Fitting a nanobody to a Yersinia acyl carrier protein

A protein surface that mixes acidic side chains with exposed hydrophobic ones poses an awkward problem: a binder has to cover the greasy parts without stripping water from charges it cannot pair. The target here, an acyl carrier protein from Yersinia, offered such a site, mostly on helices and partly on loops. All structures and binding changes below were predicted by computation, and none was observed in an experiment.

The target sequence: MSVTDRSDNILYVDILQWLQKNLVMITNCPLSKINPDARLILDLHIDSLEILELVIEVEKKTAKPLADDVWLQWNTINDIVEYIMLTKVTE

The starting nanobody: QVQLQESGGGLVQAGGSLRLSCTASGRTDGLTVSGWFRQAPGKEREFVATVRRFGGSTDYADSVKGRFTISRDNAKNTVYLQMNSLKPEDTAVYYCAAGGSSRRPGEIRYAYWGQGTQVTVSS

This is the structural model for those sequences.
Amino acid sequence: MSVTDRSDNILYVDILQWLQKNLVMITNCPLSKINPDARLILDLHIDSLEILELVIEVEKKTAKPLADDVWLQWNTINDIVEYIMLTKVTE
Amino acid sequence: QVQLQESGGGLVQAGGSLRLSCTASGRTDGLTVSGWFRQAPGKEREFVATVRRFGGSTDYADSVKGRFTISRDNAKNTVYLQMNSLKPEDTAVYYCAAGGSSRRPGEIRYAYWGQGTQVTVSS
């Protein structure tokens, strides 16, 4: 495993944990249900106001505007983590 | 623009092994998932294996579990498919695919595809 691969894995876990904490606070969903494959709507039952609150928190996290055509396509927790990862690894 | 180039296909006897490689070039910085698919003559293309760029998760079709291993070398932009214990029914054109999927491994959208490499397993 290269140094770059190890660093990306540490960052991935940090971002996933950050997102899980925020979703617990936004949705009151138990942490045990917020896994990378969990679907925002179908599994976690996130409503439109909670999604918009999530978008605001992701914009704060990345310090970048989040285009509607990006967040409207998010299906799972991992989609959000990967989006944030891409903003960090391409800086 | 992403270009995917497969290599490593060929003729092998049943029980043998092959390693397929897929190298990505171009604007690869937005890719988060890579996979292998295969298509036998007269059949629909079927999923074989997938690996995510971040987090390292993999998934496999039931027909290849325990025999095939997908892996990724992020430094080389290369994805590998190690195929062991090959069977005549593994004969197919194998396609590399890549994308920025927002779904579970089986629901991944693959925007980019290679030209394919022939794998032929003789009995």
């Amino acid at each position: 495993m290269s140094v770059t691969d190890r660093s990306d894995n540490i960052l991935y876990v940090d971002i996933l944990q950050w997102l899980q904490k925020n979703l617990v606070m936004i949705t009151n969903c138990p942490l045990s249900k917020i896994n990378p494959d969990a679907r925002l709507i179908l599994d976690l039952h996130i409503d439109s106001l909670e999604i918009l609150e999530l978008v605001i928190e992701v914009e704060k996290k990345t310090a970048k505007p989040l285009a509607d055509d990006v967040w409207l396509q998010w299906n799972t927790i991992n989609d959000i983590v990967e989006y944030i990862m891409l903003t960090k690894v391409t800086e | 623009q992403v270009q995917l180039q497969e290599s490593g296909g060929g003729l092998v006897q049943a029980g043998g092994s092959l390693r397929l490689s897929c190298t990505a070039s171009g604007r690869t910085d937005g890719l988060t998932v890579s996979g292998w698919f295969r298509q036998a003559p007269g059949k629909e293309r079927e999923f074989v294996a997938t690996v995510r760029r971040f987090g390292g998760s993999t998934d496999y079709a039931d027909s290849v579990k325990g025999r095939f291993t997908i892996s990724r070398d992020n430094a080389k932009n290369t994805v590998y498919l190690q195929m062991n214990s090959l069977k005549p029914e593994d004969t197919a054109v194998y396609y590399c695919a890549a994308g920025g999927s927002s779904r579970r491994p089986g629901e991944i959208r693959y925007a980019y595809w290679g030209q394919g490499t022939q794998v032929t397993v003789s009995s």

Numbering runs sequentially along each chain and follows no antibody scheme. At the outset, the binder's CDR2 loop laid Phe54 on the target's Tyr12, Met85, Leu86 and Val89, while CDR1 and CDR3 reached the target's Glu82 and Asp79, respectively. Every edit was made to the binder, and each variant was compared with the baseline, the best design up to that point.

The first variant was G55S + G100P. Gly55, in CDR2, grazed the target's Asn9 and Tyr12, and Gly100, in CDR3, had no lasting contact. When it came to this pair, predicted binding got worse. No reliable pose emerged. Both edits restricted a flexible backbone, proline especially, but either could have been responsible. The starting design remained the baseline.

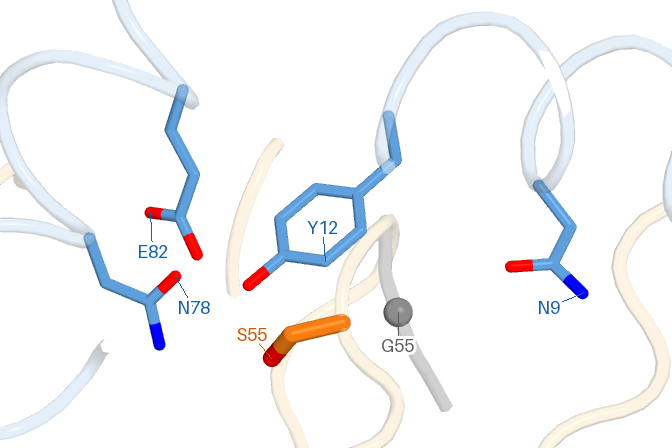
G55S near the target's Asn9 and Tyr12, with the old side chain gray, the new one orange and target residues blue. Dashes in these pictures mark polar contacts in a single prediction; the text counts only contacts that most of the models share.

In T32D + R53I, Thr32 of CDR1 had hydrogen-bonded to the target's Glu82 and packed against Glu82 and Leu86, while Arg53 of CDR2 only brushed Leu86 and Val89. It seemed that these edits left predicted affinity lower, and they were dropped. The variant could not be placed with confidence. An aspartate beside the target's Glu82 invited repulsion, although removing the positive charge of Arg53 may also have mattered.

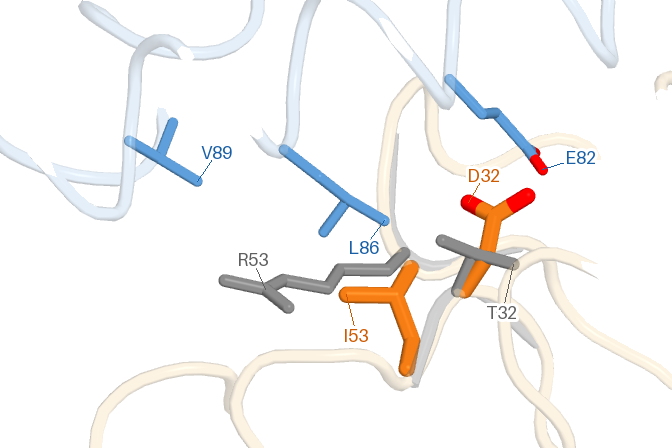
T32D + R53I laid onto the baseline pose, beside the target's Glu82, Leu86 and Val89.

F54I + S101H replaced the CDR2 ring lying across the target's Tyr12, Met85, Leu86 and Val89, along with a CDR3 serine that skimmed Asp79 and Glu82. Here the edits lowered computed binding and were set aside. The arrangement of the complex became uncertain. Isoleucine is hydrophobic but probably covered less of this broad patch than a flat ring did; histidine could also have crowded its neighbors.

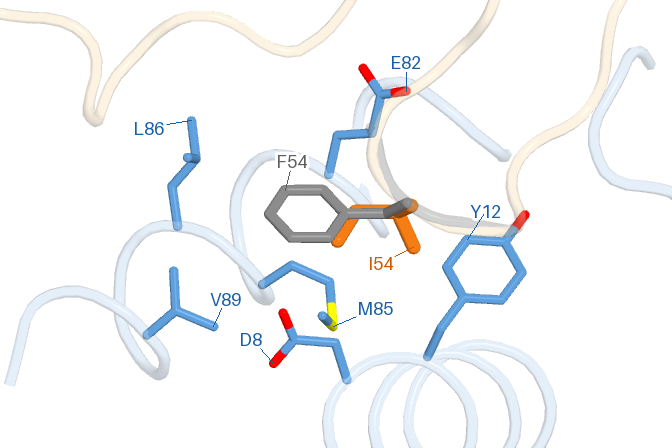
F54I laid onto the baseline pose, among the target's Tyr12, Met85, Leu86 and Val89.

G55S + R103G paired Gly55, at the fringe of the target's Asn9 and Tyr12, with CDR3's Arg103, which scarcely met Asn75 and Asp79. When this variant was modeled, the complex was stabilized, and it became the baseline. Ser55 packed on the target's Tyr12, the backbones of Ser55 and Phe54 hydrogen-bonded to Asn9, and that of Gly103 bonded to Asp79. Shedding a bulky side chain may have let CDR3 settle closer, though the credit could not be divided. The result also cast suspicion on G100P in the first variant.

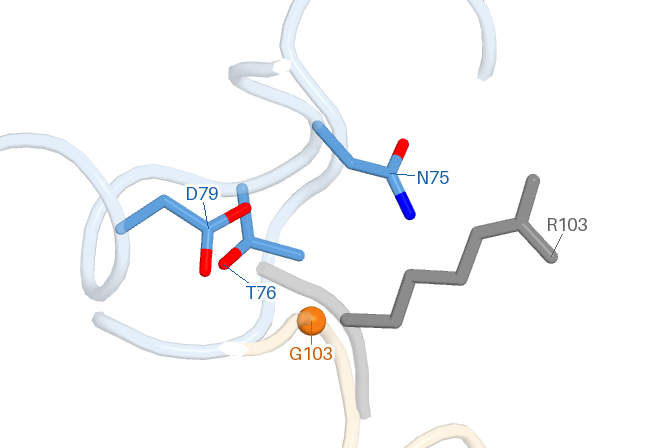
R103G near the target's Asn75, Thr76 and Asp79.

R52N changed a CDR2 arginine that formed a salt bridge with the target's Glu82. Checked in silico, it looked like a major downgrade and was discarded. No credible pose remained. Asparagine is short and neutral, so it presumably offered neither the reach nor the charge to pair with that carboxylate.

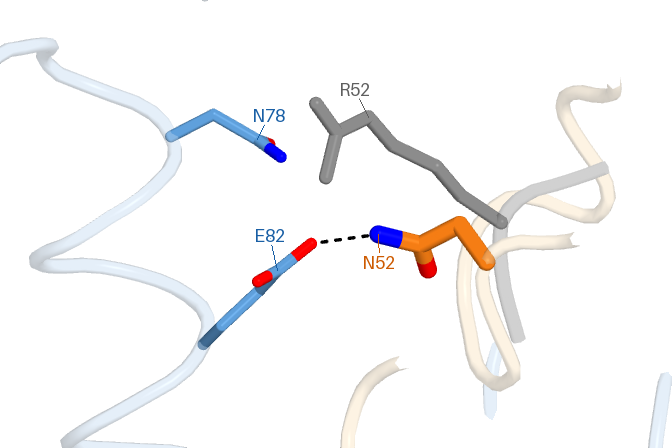
R52N beside the target's Asn78 and Glu82.

E107D shortened a CDR3 glutamate that hydrogen-bonded to the target's Asn75. With this edit, predicted binding got much worse, and the baseline stood. The binder had no well-defined placement. Since the charge was unchanged, side-chain geometry seemed to matter, whether for reaching the target or for supporting the loop itself.

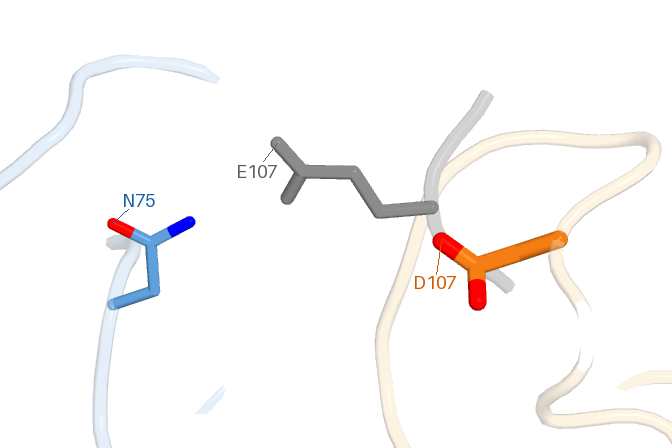
E107D laid onto the baseline pose, near the target's Asn75.

R104K altered a CDR3 arginine that packed against the target's Arg39, despite their like charges. The edit appeared to leave computed affinity lower and was not kept. Lys104 stayed near that positive charge without the packing, and the backbone bonds from Phe54 to the target's Asn9 and from Gly103 to its Asp79 disappeared. In this pose, lysine may have kept the repulsion while giving up the compensation.

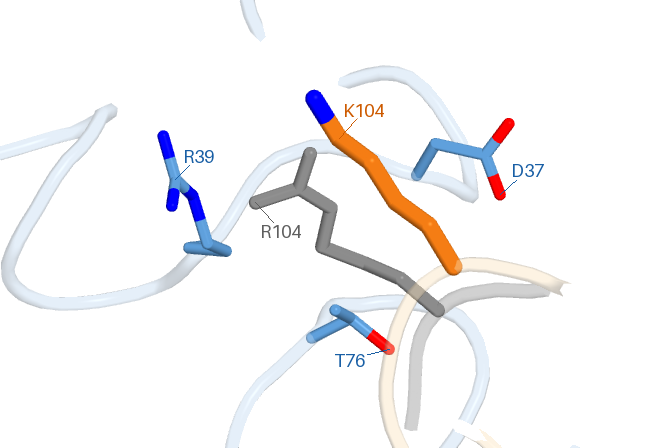
R104K near the target's Asp37, Arg39 and Thr76.

S101I + E107H changed Ser101, in faint contact with the target's Glu82, and Glu107, the partner of its Asn75. Here predicted binding fell sharply, so neither edit was retained. No trustworthy pose was found. Given E107D, losing the glutamate could have been enough, but a branched hydrophobic group beside the target's acids was also a plausible cost.

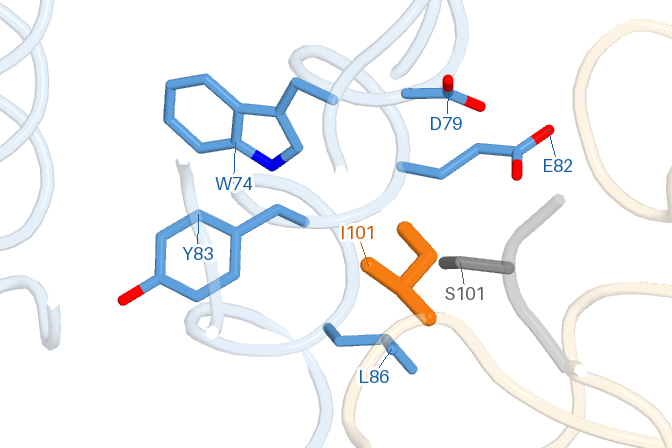
S101I among the target's Trp74, Asp79, Glu82 and Tyr83.

R52D + S55P removed both Arg52, bridged to the target's Glu82, and Ser55, which rested on Tyr12 and bonded through its backbone to Asn9. When the pair was modeled, the complex was strongly destabilized, leaving the baseline unchanged. The pose was unresolved. Aspartate would have set one acid against another, and proline, which lacks a backbone NH, may have distorted CDR2 as well.

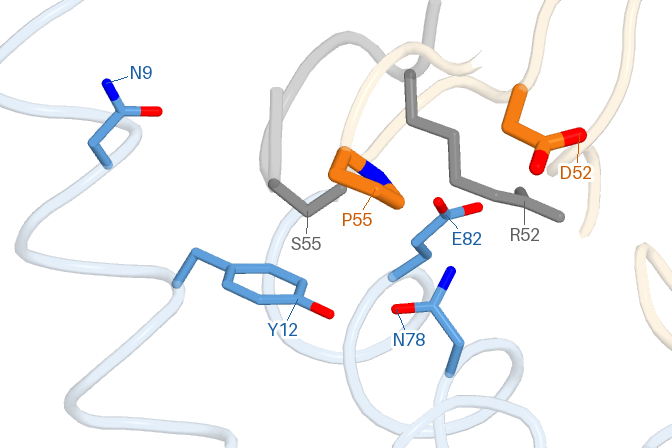
R52D + S55P beside the target's Asn9, Tyr12, Asn78 and Glu82.

T32D was then tried alone, on a baseline in which Thr32 packed against the target's Leu86. In silico it looked like a severe downgrade and was rejected. The complex had no dependable structure. This time the aspartate was the sole change, and a carboxylate pressed between a leucine and the target's Glu82 probably suited neither neighbor.

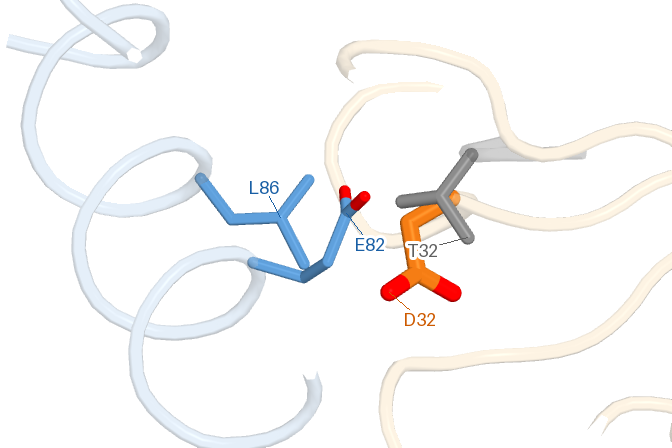
T32D next to the target's Glu82 and Leu86.

P105Y replaced a CDR3 proline that only glanced off the target's Asp37. When it came to this edit, predicted binding got worse, and the proline stayed. Tyr105 packed on and hydrogen-bonded to the target's Asn75, and the binder shifted, giving Arg52 a salt bridge to Asp79. However, Phe54 slipped off the target's Val89, and the CDR2 backbone bonds to Asn9 broke. The new contacts apparently did not repay what the movement cost.

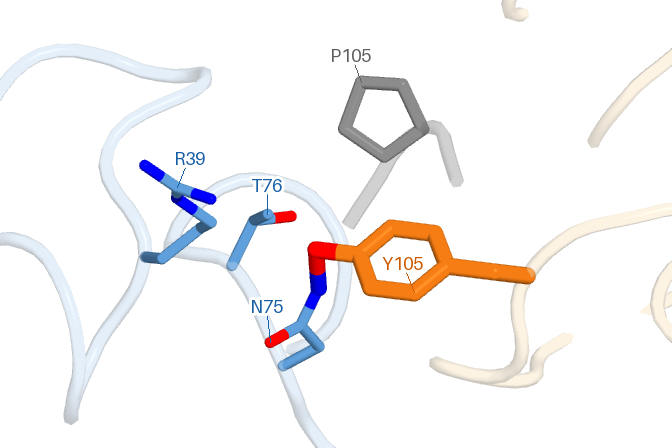
P105Y near the target's Arg39, Asn75 and Thr76, with the old binder laid onto the new pose.

S101P + R104E involved Ser101, at the edge of the target's Glu82, and Arg104, lying against its Arg39. It seemed that the pair left modeled affinity lower, so the baseline held. In a shifted pose, Pro101 packed on the target's Leu86, and Glu104 rested on Gln73 instead of pairing with Arg39. Arg52 gained partners, but backbone bonds to the target's Asn9 and Asp5 were lost, perhaps outweighing them. A charge reversal that looks complementary can end up somewhere else entirely.

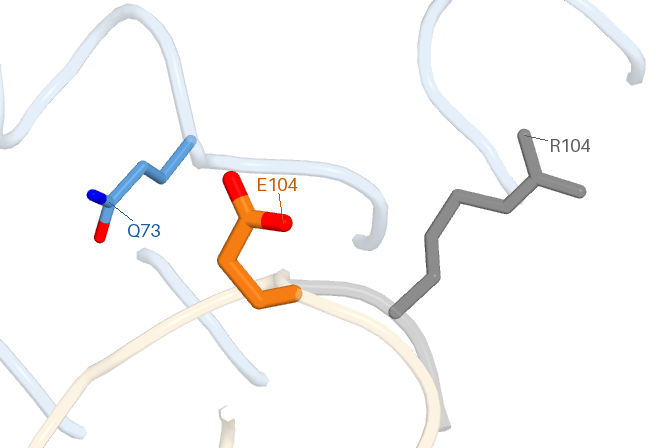
R104E beside the target's Gln73, with the old binder laid onto the new pose.

D29L + S55R changed CDR1's Asp29, which packed on the target's Thr90, and Ser55, which engaged Asn9 and Tyr12. Here the edits raised predicted binding, and the variant became the baseline. The binder moved, seating Leu29 against the target's Tyr83, Leu86 and Thr87, while Arg55 packed on Tyr12 and hydrogen-bonded to Tyr12 and Asn78. Phe54 traded the target's Tyr12 and Asn9 for Glu82, and Arg27 gained a salt bridge to Asp69. Added hydrophobic burial and a more positive binder both plausibly suited this acidic site, though neither edit was tested alone.

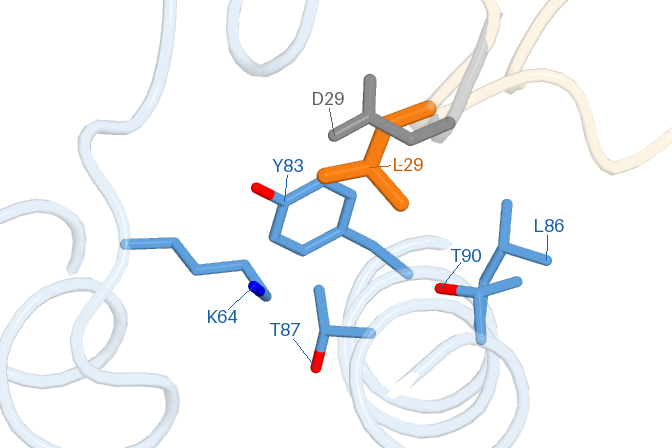
D29L near the target's Tyr83, Leu86, Thr87 and Thr90, with the old binder laid onto the new pose.

L29Y + A111M enlarged both Leu29, on the target's Tyr83, Leu86 and Thr87, and CDR3's Ala111, on its Gln73. In the model, the complex was greatly destabilized, and both edits were abandoned. No convincing pose appeared. Each original residue already lay against the target, so either larger replacement may have lacked room.

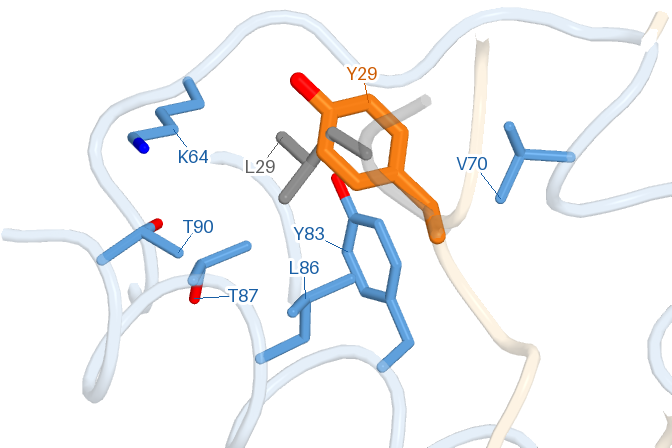
L29Y among the target's Val70, Tyr83, Leu86 and Thr87.

R104K came up again, with Arg104 now packed on the target's Asp37 and Arg39 and salt-bridged to Asp43. Checked in silico, it looked like an upgrade and was adopted as the baseline. Lys104 made no persistent contact. Instead, the binder's Ser102 gained hydrogen bonds to the target's Asn75 and Thr76, and Thr32 packed on Leu86, although Ser101 and Gly103 lost bonds to Asp79. Unlike before, lysine sat clear of the target's Arg39, which may have let CDR3 reseat. The same edit had thus gone opposite ways in different backgrounds.

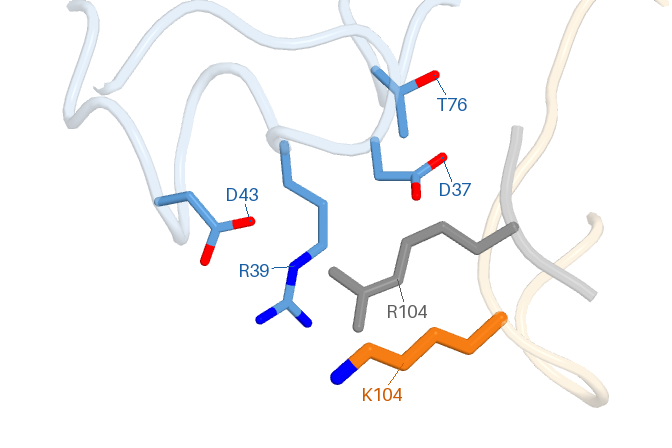
R104K near the target's Asp37, Arg39, Asp43 and Thr76.

L31V + Y112H changed CDR1's Leu31, which hardly reached the target's Leu86, and CDR3's Tyr112, which hydrogen-bonded to Asp69 and Gln73. With this pair, predicted binding got far worse, and the baseline was kept. The binder's position became unclear. Histidine probably could not reach as far as the tyrosine hydroxyl, though valine might also have disturbed CDR1.

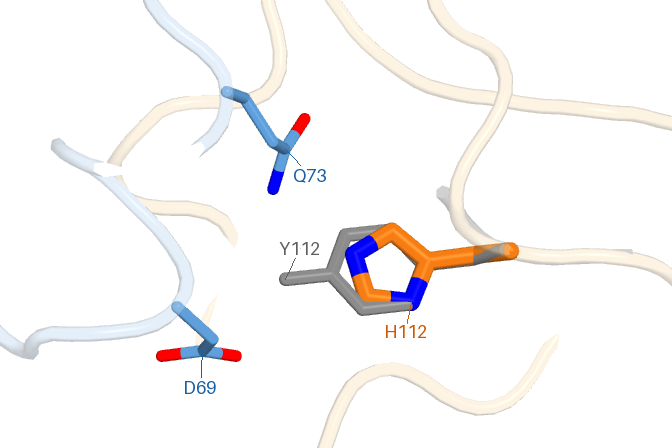
Y112H laid onto the baseline pose, near the target's Asp69 and Gln73.

G30Q + Y112N altered that same tyrosine along with CDR1's Gly30, which lightly touched the target's Val70, Tyr83 and Leu86. The pair appeared to leave computed affinity much lower and was dropped. Again no pose could be trusted. Two losses with shorter residues pointed toward Tyr112 without isolating it, and glutamine may have been too large and polar for the space around Gly30.

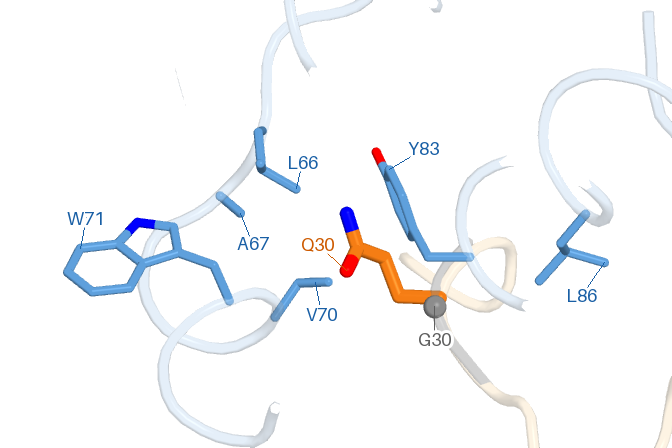
G30Q laid onto the baseline pose, among the target's Val70, Trp71, Tyr83 and Leu86.

R55K + G99E replaced Arg55, by now simply packed on the target's Tyr12, and CDR3's Gly99, which skirted Gln73. Here the edits lowered predicted binding steeply and were not carried forward. No settled pose was obtained. Lysine lacks arginine's flat face for lying on a ring, while glutamate brought bulk and negative charge toward an acidic target; either could have done the damage.

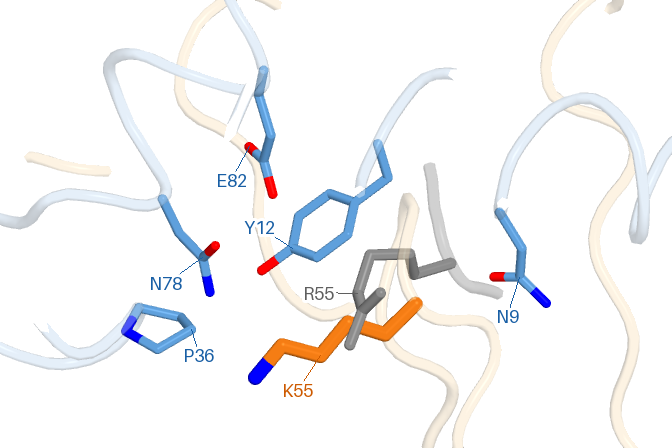
R55K near the target's Asn9, Tyr12, Asn78 and Glu82.

E107W changed Glu107, which no longer held any steady contact with the target. When it was modeled, the complex was heavily destabilized, and the glutamate stayed. The variant had no reliable placement. Interface contacts did not explain this, but every variant altering this position had fared badly, hinting that Glu107 helped shape CDR3.

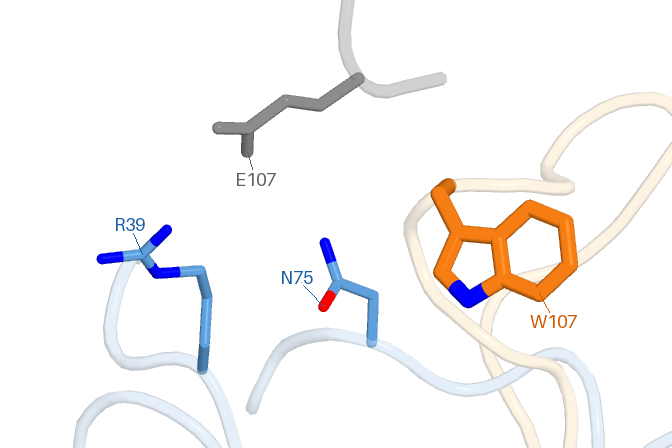
E107W laid onto the baseline pose, near the target's Arg39 and Asn75.

The best design overall carried D29L + G55R + R103G + R104K, with position 55 having passed through serine. It was predicted to bind far better than the start, and its interface was modeled with confidence.

Its sequence: QVQLQESGGGLVQAGGSLRLSCTASGRTLGLTVSGWFRQAPGKEREFVATVRRFRGSTDYADSVKGRFTISRDNAKNTVYLQMNSLKPEDTAVYYCAAGGSSGKPGEIRYAYWGQGTQVTVSS

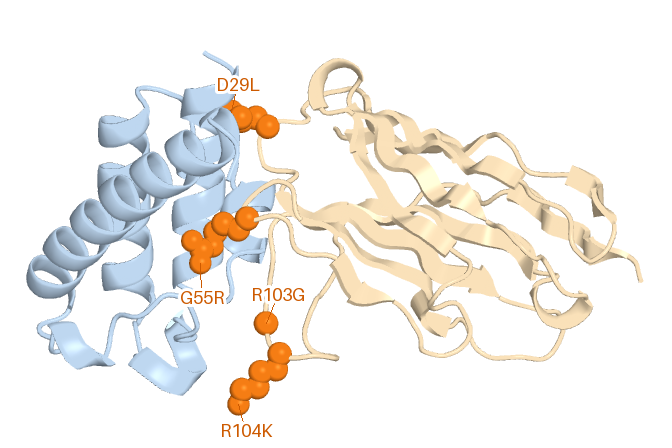
The whole final complex, with the target pale blue, the binder pale orange and side chains differing from the start as orange spheres.

The predictions favored a binder that covered the target's hydrophobic helical face and paired the acids around it. On the binder, that meant a medium aliphatic side chain at 29 against the target's Tyr83, Leu86 and Thr87, a small uncharged threonine at 32 against Glu82 and Leu86, and an aromatic ring at 54 over Met85, Leu86 and Val89. Long, positive arginines at 52 and 27 bridged to the target's Glu82 and Asp69, and another at 55 lay on Tyr12.

In CDR3, the predictions favored small residues from 99 to 103, with Gly100, Ser101 and Ser102 hydrogen-bonding along the target's Gln73, Asn75, Thr76 and Asp79. They also favored keeping Ala111 against the target's Gln73 and Tyr112 reaching Asp69 and Gln73, while the choice between lysine and arginine at 104 depended on the background. The clearest things to avoid were an acid at 32, loss of the arginine at 52 and replacement of Glu107. Extra bulk at 29, 30 or 111 and new prolines in the loops also looked unfavorable, though that evidence came only from paired edits.